# Editing a minibinder against a flavin reductase

The target is a flavin reductase from Pseudoxanthomonas.

Target sequence: MSAQAAALPAPETQESPFDARRLRDAFGHFATGVAIVTARGSDDQRLGMTINSLASLSLQPALLLWSIACSSRSHDRFAGEVGHFAIHVLGEHQRALSRQFQQSAQDRFAGLAVVDNAHGVPLLSGCLVRFECATERIVPAGDHSIVIGRVQHIQEHPGEPLLFHRGRFGHFQDAS

Starting binder: MRYPTLKNMEEFEEFMEELLEELEEIMSEEEREEFERRIYEQVEEMMDVMEEQGLKSVTLYLPQ

This is the structural model for those sequences.
Amino acid sequence: MSAQAAALPAPETQESPFDARRLRDAFGHFATGVAIVTARGSDDQRLGMTINSLASLSLQPALLLWSIACSSRSHDRFAGEVGHFAIHVLGEHQRALSRQFQQSAQDRFAGLAVVDNAHGVPLLSGCLVRFECATERIVPAGDHSIVIGRVQHIQEHPGEPLLFHRGRFGHFQDAS
Amino acid sequence: MRYPTLKNMEEFEEFMEELLEELEEIMSEEEREEFERRIYEQVEEMMDVMEEQGLKSVTLYLPQ
């Protein structure tokens, strides 16, 4: 499986000048939300994983992006196989759900009520905002692939976000 | 793991009544009330999504 990306190839022979742990820790100063991405595999298996790499991209067309490590067991699923996915931005009280989708067990969906949308994508309840997306493009980039999604549906709920900063969960407090 | 699929709130309520009876032997009344509350919240939202998008059913993922 391969992405048909127009992006420039990564410099595969160039070694990083940084220790990987140091670089990861430096990236961690940039606080993020936490989200769960779900999809339906060609083998009819429901897929899900926790991410913190969601970013907005475009208003017209409506695009977002997120990234997935090439070493992830889910990489070829999300960055090649599936044509649709849903992103669930988590609320501040959903830390346990975040950890549930970090596990590698078959029962990632345990305890959940799920509806599959028209494309078979499992939708989760209770999140701050849900984006239902079609896969627009996959862009290989070093040891990750960027997944660009075209937003087809949005559903929002009141609440505050679950935040992630320096490897720890946090909550939003209004600075003003 | 048990995966009931539910087409409406009536089916859900019938299923939950049976499930809560089964759980009386292994869970306290307080534990069952909290379990029921959390499942109801999820199912209510998913039933609304199902109706709004014209979808067929809600699936519960219940560990055994």

Nothing here was tested at the bench: all structures and effects on binding are computed predictions.

## Helix 2 and the adjoining loop and strand

Q: The binder's Glu45, in helix 2, forms a salt bridge with target Arg130, hydrogen-bonds to His157 and the Gly126 backbone, and rests against Ser125. Does p.Glu45Val gain or lose affinity?

A: It loses predicted affinity, so the start remains the working design. Valine keeps only the Ser125 contact, probably being too short and nonpolar to serve the other partners.

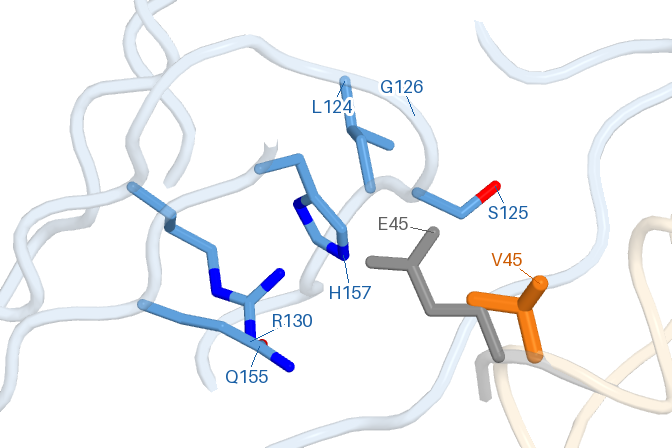
The p.Glu45Val edit near target Ser125, Arg130 and His157, with the old side chain gray, the new one orange and target residues blue. Each close-up shows one of several predicted models, with close polar atoms joined by dashes; the text counts only contacts that most of the models share.

Q: Binder Leu55, in the loop after helix 2, lies against target Val115 and Asn117. After p.Leu55Glu, does binding go down?

A: Yes, predicted binding falls sharply, and the edit is dropped. No reliable complex emerges, suggesting that this partly nonpolar spot suits leucine better than a charged side chain.

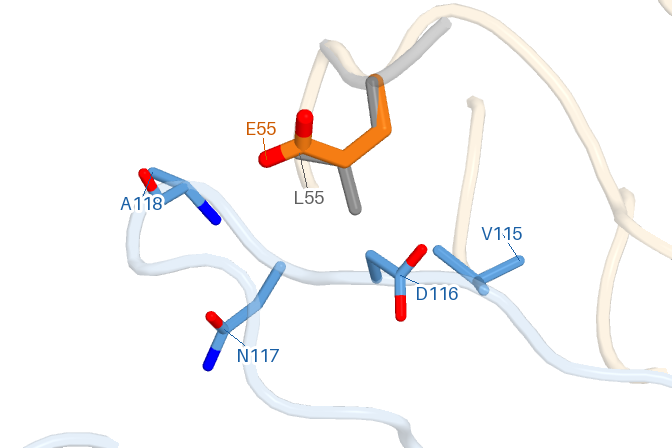
The p.Leu55Glu edit near target Val115 and Asn117.

Q: Binder Gln42, in helix 2, hydrogen-bonds to the backbone of target Gly111 and Ala113 and touches Ser125. How does p.Gln42Arg compare with the working design?

A: It is predicted to bind far worse and is discarded. Its placement is uncertain; arginine probably cannot reproduce the fit of glutamine's amide against the target backbone.

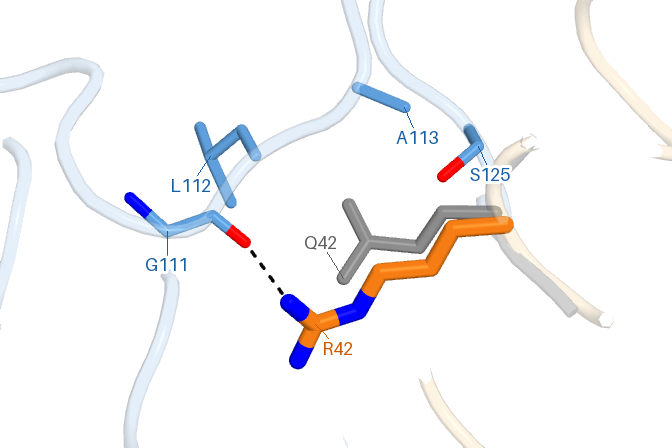
The p.Gln42Arg edit near target Gly111, Ala113 and Ser125.

Q: Binder loop residue Ser57 only grazes target Val114 and Val115. Could p.Gln42Arg/p.Ser57Thr, which also replaces that backbone-binding glutamine, weaken the interaction?

A: Yes, greatly, by prediction, and neither edit is kept. The complex is again unresolved. Arginine alone does as much, so this step says little about threonine.

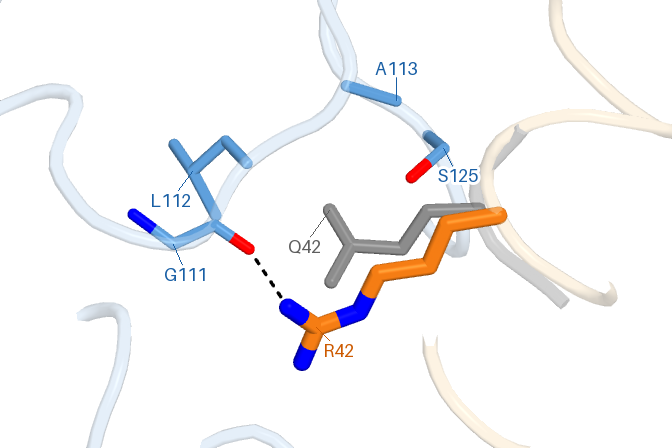
The p.Gln42Arg edit near target Gly111, Leu112 and Ala113.

Q: Binder Glu45 engages target Arg130 and His157, while Leu60, in the binder's strand, rests on target Ala113. Does p.Glu45Phe/p.Leu60Ile raise, lower or preserve binding?

A: It lowers predicted binding steeply and is set aside. No dependable binding mode appears. Losing glutamate's polar bonds is a plausible cause, but isoleucine may contribute.

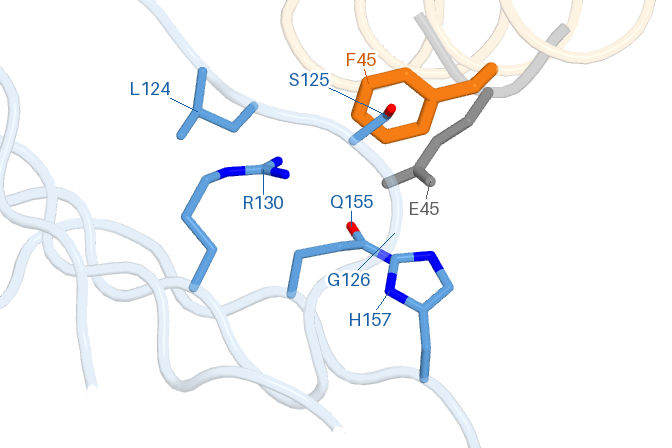
The p.Glu45Phe edit near target Ser125, Arg130 and His157.

Q: What is the effect of p.Leu55Met, at the binder's loop contact with target Val115 and Asn117?

A: The predicted effect is strongly unfavourable, so leucine stays. The binder cannot be placed reliably. Since both glutamate and nonpolar methionine fare badly, leucine's branched shape may matter here.

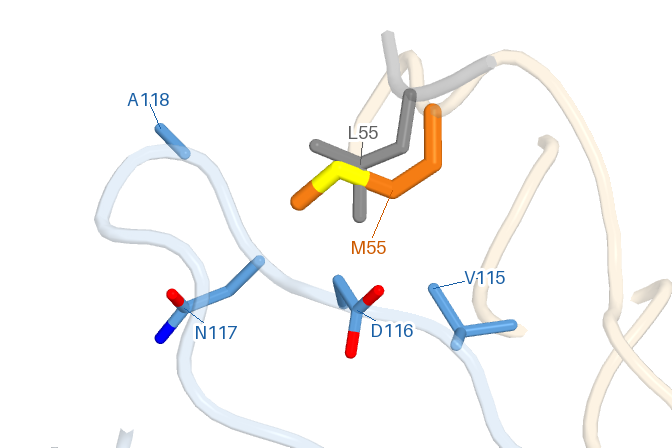
The p.Leu55Met edit near target Val115 and Asn117.

Q: Does p.Glu45Gln/p.Leu60Phe, altering the binder's contacts with target Arg130 and His157 at the first position and Ala113 at the second, gain or lose affinity?

A: It loses much predicted affinity and is not adopted. Gln45 retains target Ser125 and Gly126 but releases Arg130 and His157, while Phe60 adds Leu112. Binder Gln42 also loses its bond to target Gly111. The missing charge, the bulky ring or both could be responsible.

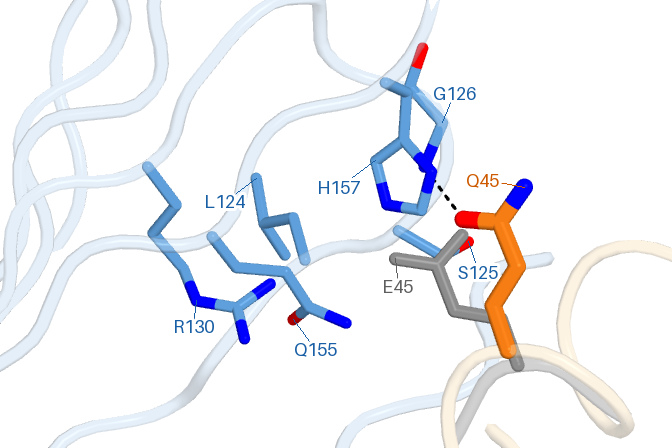
The p.Glu45Gln edit near target Gly126, Arg130 and His157.

Q: Binder Met46, in helix 2, nestles against target Ala113, Val114, Val115, Leu124 and Ser125, and its neighbour Glu45 pairs with target Arg130. Does binding fall after p.Glu45Arg/p.Met46Gly?

A: Yes, the predicted fall is large, and both edits are dropped. No trustworthy complex forms. Arginine may repel Arg130, while glycine removes packing and tends to loosen helices; these effects cannot be separated.

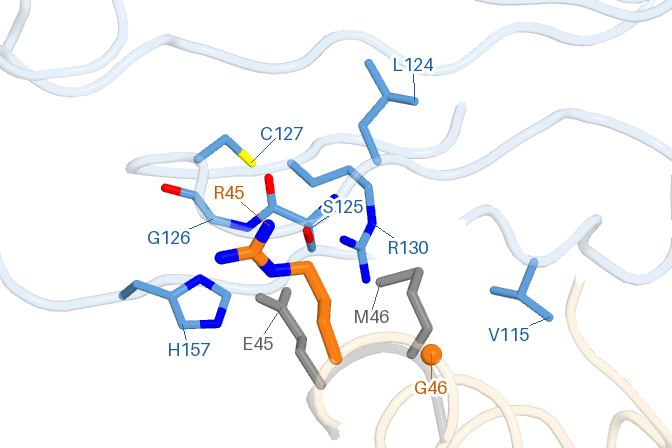
The p.Glu45Arg/p.Met46Gly variant laid onto the earlier design's pose, near target Val115, Ser125 and Arg130.

Q: Following p.Met46Leu, on that same patch around target Val115 and Leu124, how does the binder compare?

A: It binds better in the model and becomes the working design. Leucine gives up Leu124 but keeps the rest of the patch. Binder Thr59 gains a hydrogen bond to target Arg46, while binder Gln42 loses its bond to Gly111. A less flexible nonpolar side chain may seat more readily here.

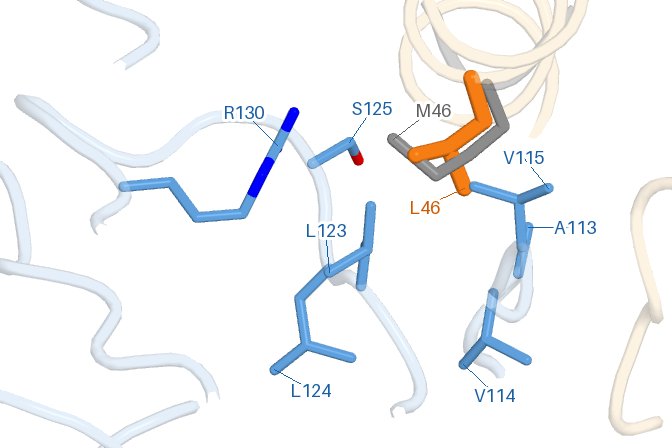
The p.Met46Leu edit near target Ala113, Val115 and Ser125.

Q: Tyr61, in the binder's strand, hydrogen-bonds to target Arg46, lies against it and Asp107, Phe109 and Ala110, and pairs backbones with Gly111 and Leu112. Could p.Tyr61Phe weaken the interaction?

A: Unlikely; it is predicted to strengthen it, and is carried forward. Phenylalanine keeps the backbone pairing and most of the packing, trading Asp107 for Val114. Both this residue and binder Thr59 lose their hydrogen bonds to target Arg46, suggesting that the ring's fit matters more than the hydroxyl.

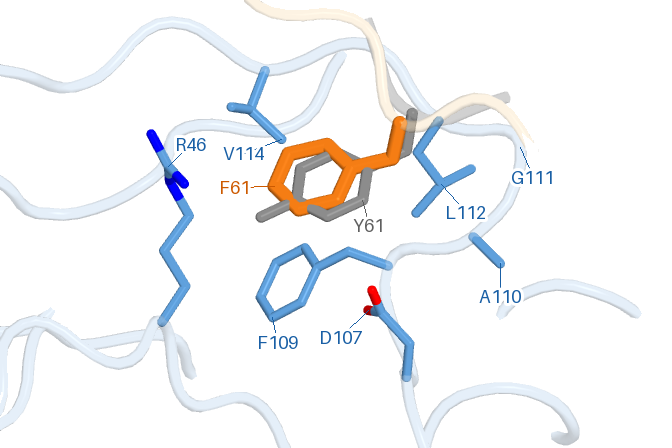
The p.Tyr61Phe edit near target Arg46, Phe109 and Val114.

## The rim of the interface

Q: Binder Gln42 now bonds to the target's Ala113 backbone and touches Ser125; binder Glu52, also in helix 2, has no stable partner. Does p.Gln42Phe/p.Glu52Trp raise, lower or preserve binding?

A: It lowers predicted binding greatly and is discarded. The binder's position becomes uncertain. Phenylalanine cannot make glutamine's side-chain hydrogen bonds, though tryptophan may share the blame.

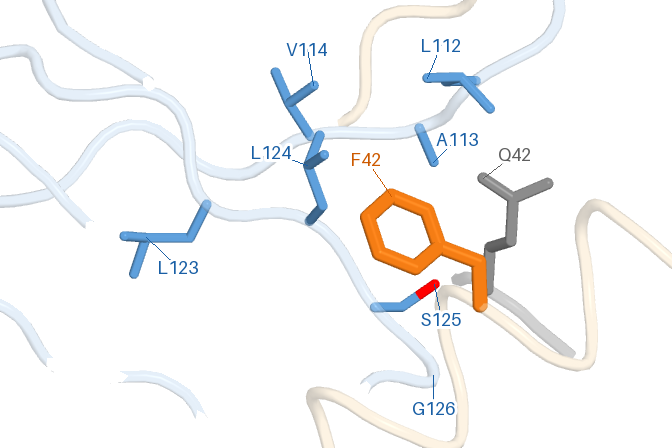
The p.Gln42Phe edit, with the variant laid onto the earlier design's pose, near target Ala113 and Ser125.

Q: Binder Tyr3, in the N-terminal loop, just brushes target Asp107, and binder Gln53, in helix 2, hydrogen-bonds to target Glu132. What is the effect of p.Tyr3Lys/p.Gln53Arg?

A: It is favourable: predicted binding improves, and both edits join the working design. Lys3 forms a salt bridge with Asp107. Arg53 forms another with Glu132 and leans on target His153, despite approaching the positive Arg130. Binder Gln42 regains its Gly111 bond. Charge pairing probably helps, but neither edit is tested alone.

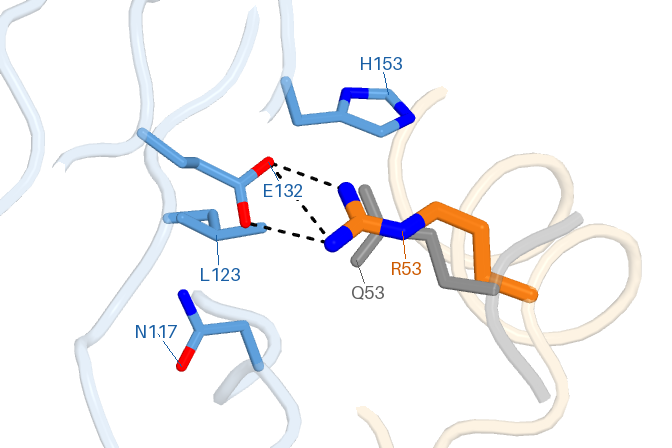
The p.Gln53Arg edit near target Glu132 and His153.

## The flanks and the binder's helices

Q: Binder Arg38, in helix 2, makes no lasting target contact. Does p.Arg38Lys gain or lose affinity?

A: Neither, by prediction, so the working design stands. Lysine also stays clear of the target. Binder Lys3 loses its salt bridge to target Asp107, hinting that this link is dispensable.

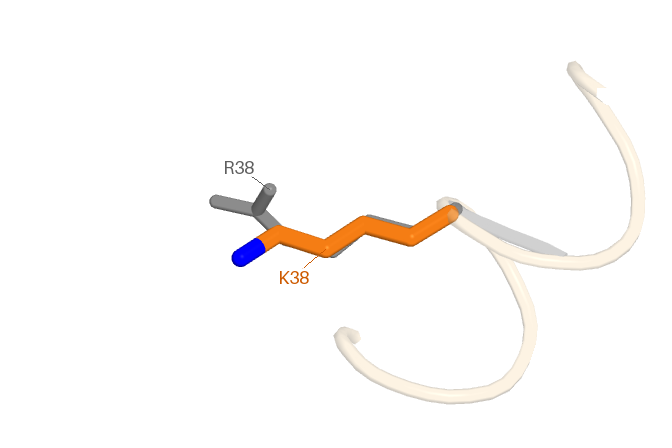
The p.Arg38Lys edit, with no target residue near enough to draw.

Q: Binder Val49, in helix 2, only skims target Val115, Arg130 and Gln155. Does binding drop after p.Val49Ile?

A: No, predicted binding stays level, and valine is retained. The larger isoleucine reaches Gln155, but this peripheral contact apparently adds little.

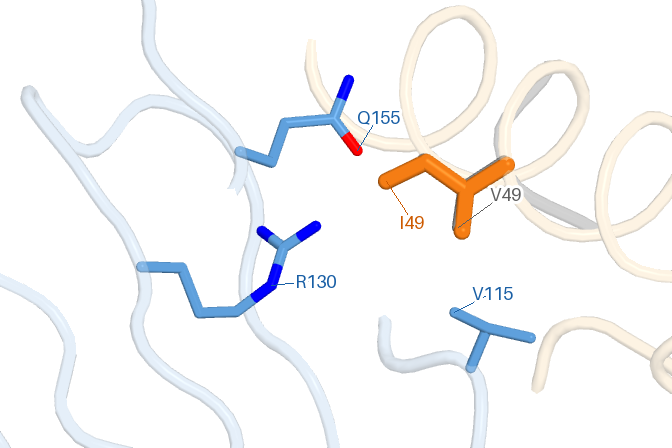
The p.Val49Ile edit near target Val115, Arg130 and Gln155.

Q: The binder's terminal Gln64 has no regular target partner. How does p.Val49Ile/p.Gln64Asn, which also alters the light contact near target Gln155, compare?

A: It is expected to bind comparably and is not adopted. Ile49 again meets Gln155, and Asn64 stays free, which probably explains its lack of effect.

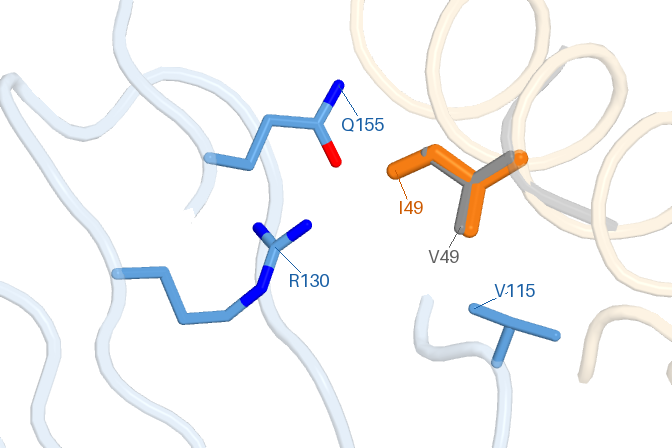
The p.Val49Ile edit beside target Val115, Arg130 and Gln155.

Q: Binder Met50 sits against target Val115, next to the lightly engaged binder Val49. Could p.Val49Ile/p.Met50Ala weaken the interaction?

A: Unlikely; modelled binding stays similar, and the working design is unchanged. Both new residues merely graze the target, and binder Lys3 loses its salt bridge. Met50's packing appears secondary.

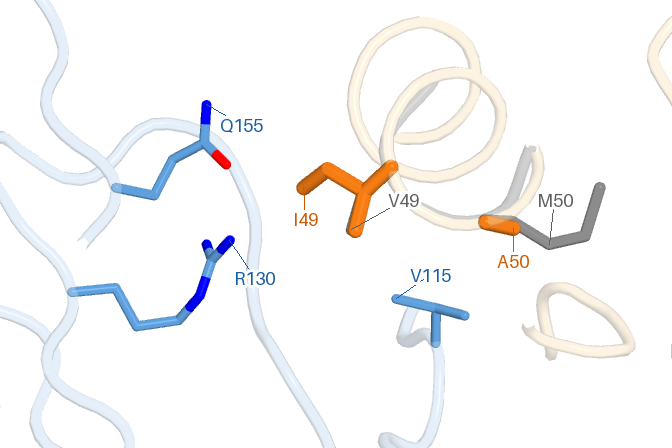
The p.Val49Ile/p.Met50Ala edits near target Val115, Arg130 and Gln155.

Q: Binder Glu41, in helix 2, has no steady hold on the target. Does p.Glu41Pro raise, lower or preserve binding?

A: It preserves predicted binding and is not kept. Proline makes no lasting contact either. Binder Ile39 now meets target Leu112 and Ala113, while binder Met1 and Lys3 lose their partners and Lys3 nears the positive target Arg46. These shifts may offset one another.

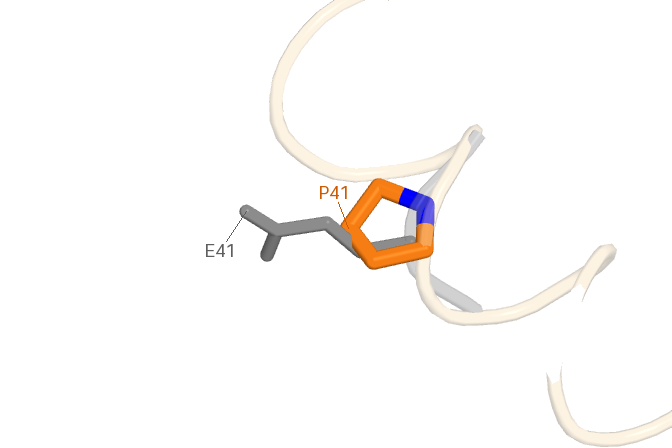
The p.Glu41Pro edit, with no target residue near enough to draw.

Q: Binder Glu25, in helix 1, has no stable target contact, and binder Val49 only skirts the surface. What is the effect of p.Glu25Pro/p.Val49Ile?

A: The predicted effect is neutral, and neither edit is carried forward. Ile49 touches target Gln155, and Pro25 stays unengaged. Proline often disrupts helices, so this tolerance says little about folding stability.

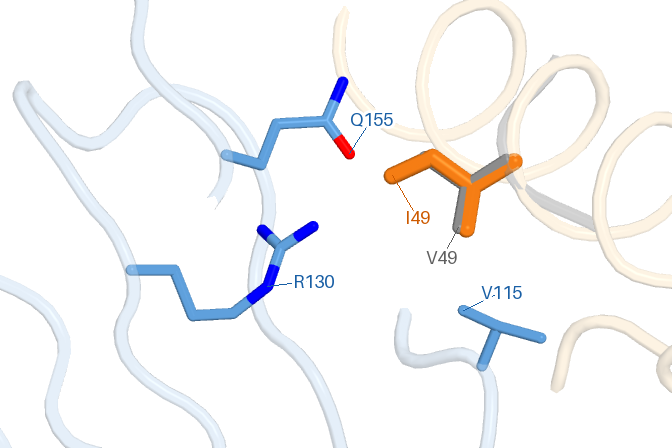
The p.Val49Ile edit next to target Val115, Arg130 and Gln155.

Q: Binder Gln42 bonds to the backbone of target Gly111 and Ala113 and presses on Leu112 and Ala113. Does p.Gln42Leu gain or lose affinity?

A: It loses predicted affinity, so glutamine stays. Leucine forfeits those contacts and makes only a backbone hydrogen bond to target Ser125. As with arginine and phenylalanine, the missing amide is the likely problem.

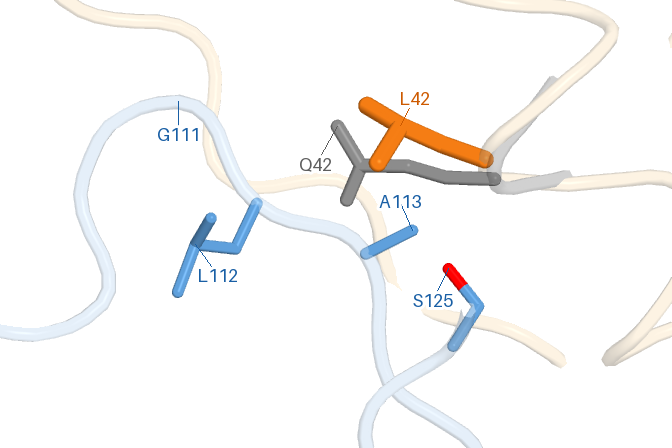
The p.Gln42Leu edit near target Gly111, Ala113 and Ser125.

## What this target wants

The best design carries p.Tyr3Lys/p.Met46Leu/p.Gln53Arg/p.Tyr61Phe. It is predicted to bind far better than the start, with a confidently modelled interface.

Final binder: MRKPTLKNMEEFEEFMEELLEELEEIMSEEEREEFERRIYEQVEELMDVMEERGLKSVTLFLPQ

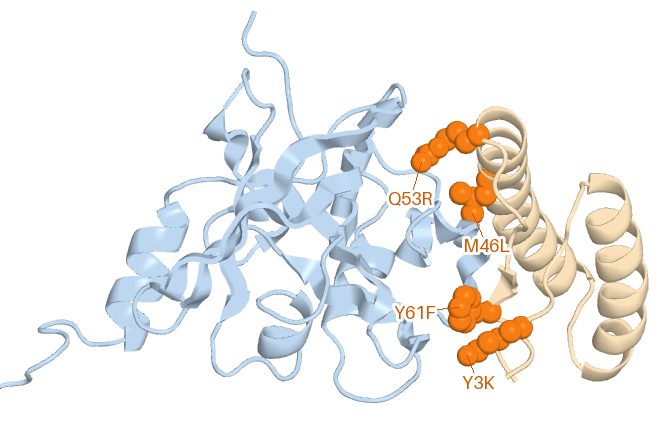
The whole final complex, with the target pale blue, the binder pale orange and side chains that differ from the start as orange spheres.

The predictions favor a binder whose strand pairs backbones with target Gly111, Leu112 and Val114 through Thr59 and Phe61, with the phenylalanine ring against target Arg46 and Phe109. They favor leucine at binder positions 46 and 55, around target Val115. Position 42 needs glutamine's amide for the target backbone, and position 45 does best with glutamate, bonded to target Gly126 and His157; its Arg130 salt bridge is absent from the final model.

At the rim, binder Lys3 and Arg53 are favored as a pair, facing target Asp107 and Glu132, although the Lys3 link comes and goes. The edits tried at binder positions 25, 38, 41, 49, 50 and 64 make little predicted difference. The predictions argue against replacing Gln42, Glu45 or Leu55, even with something as similar as methionine for leucine.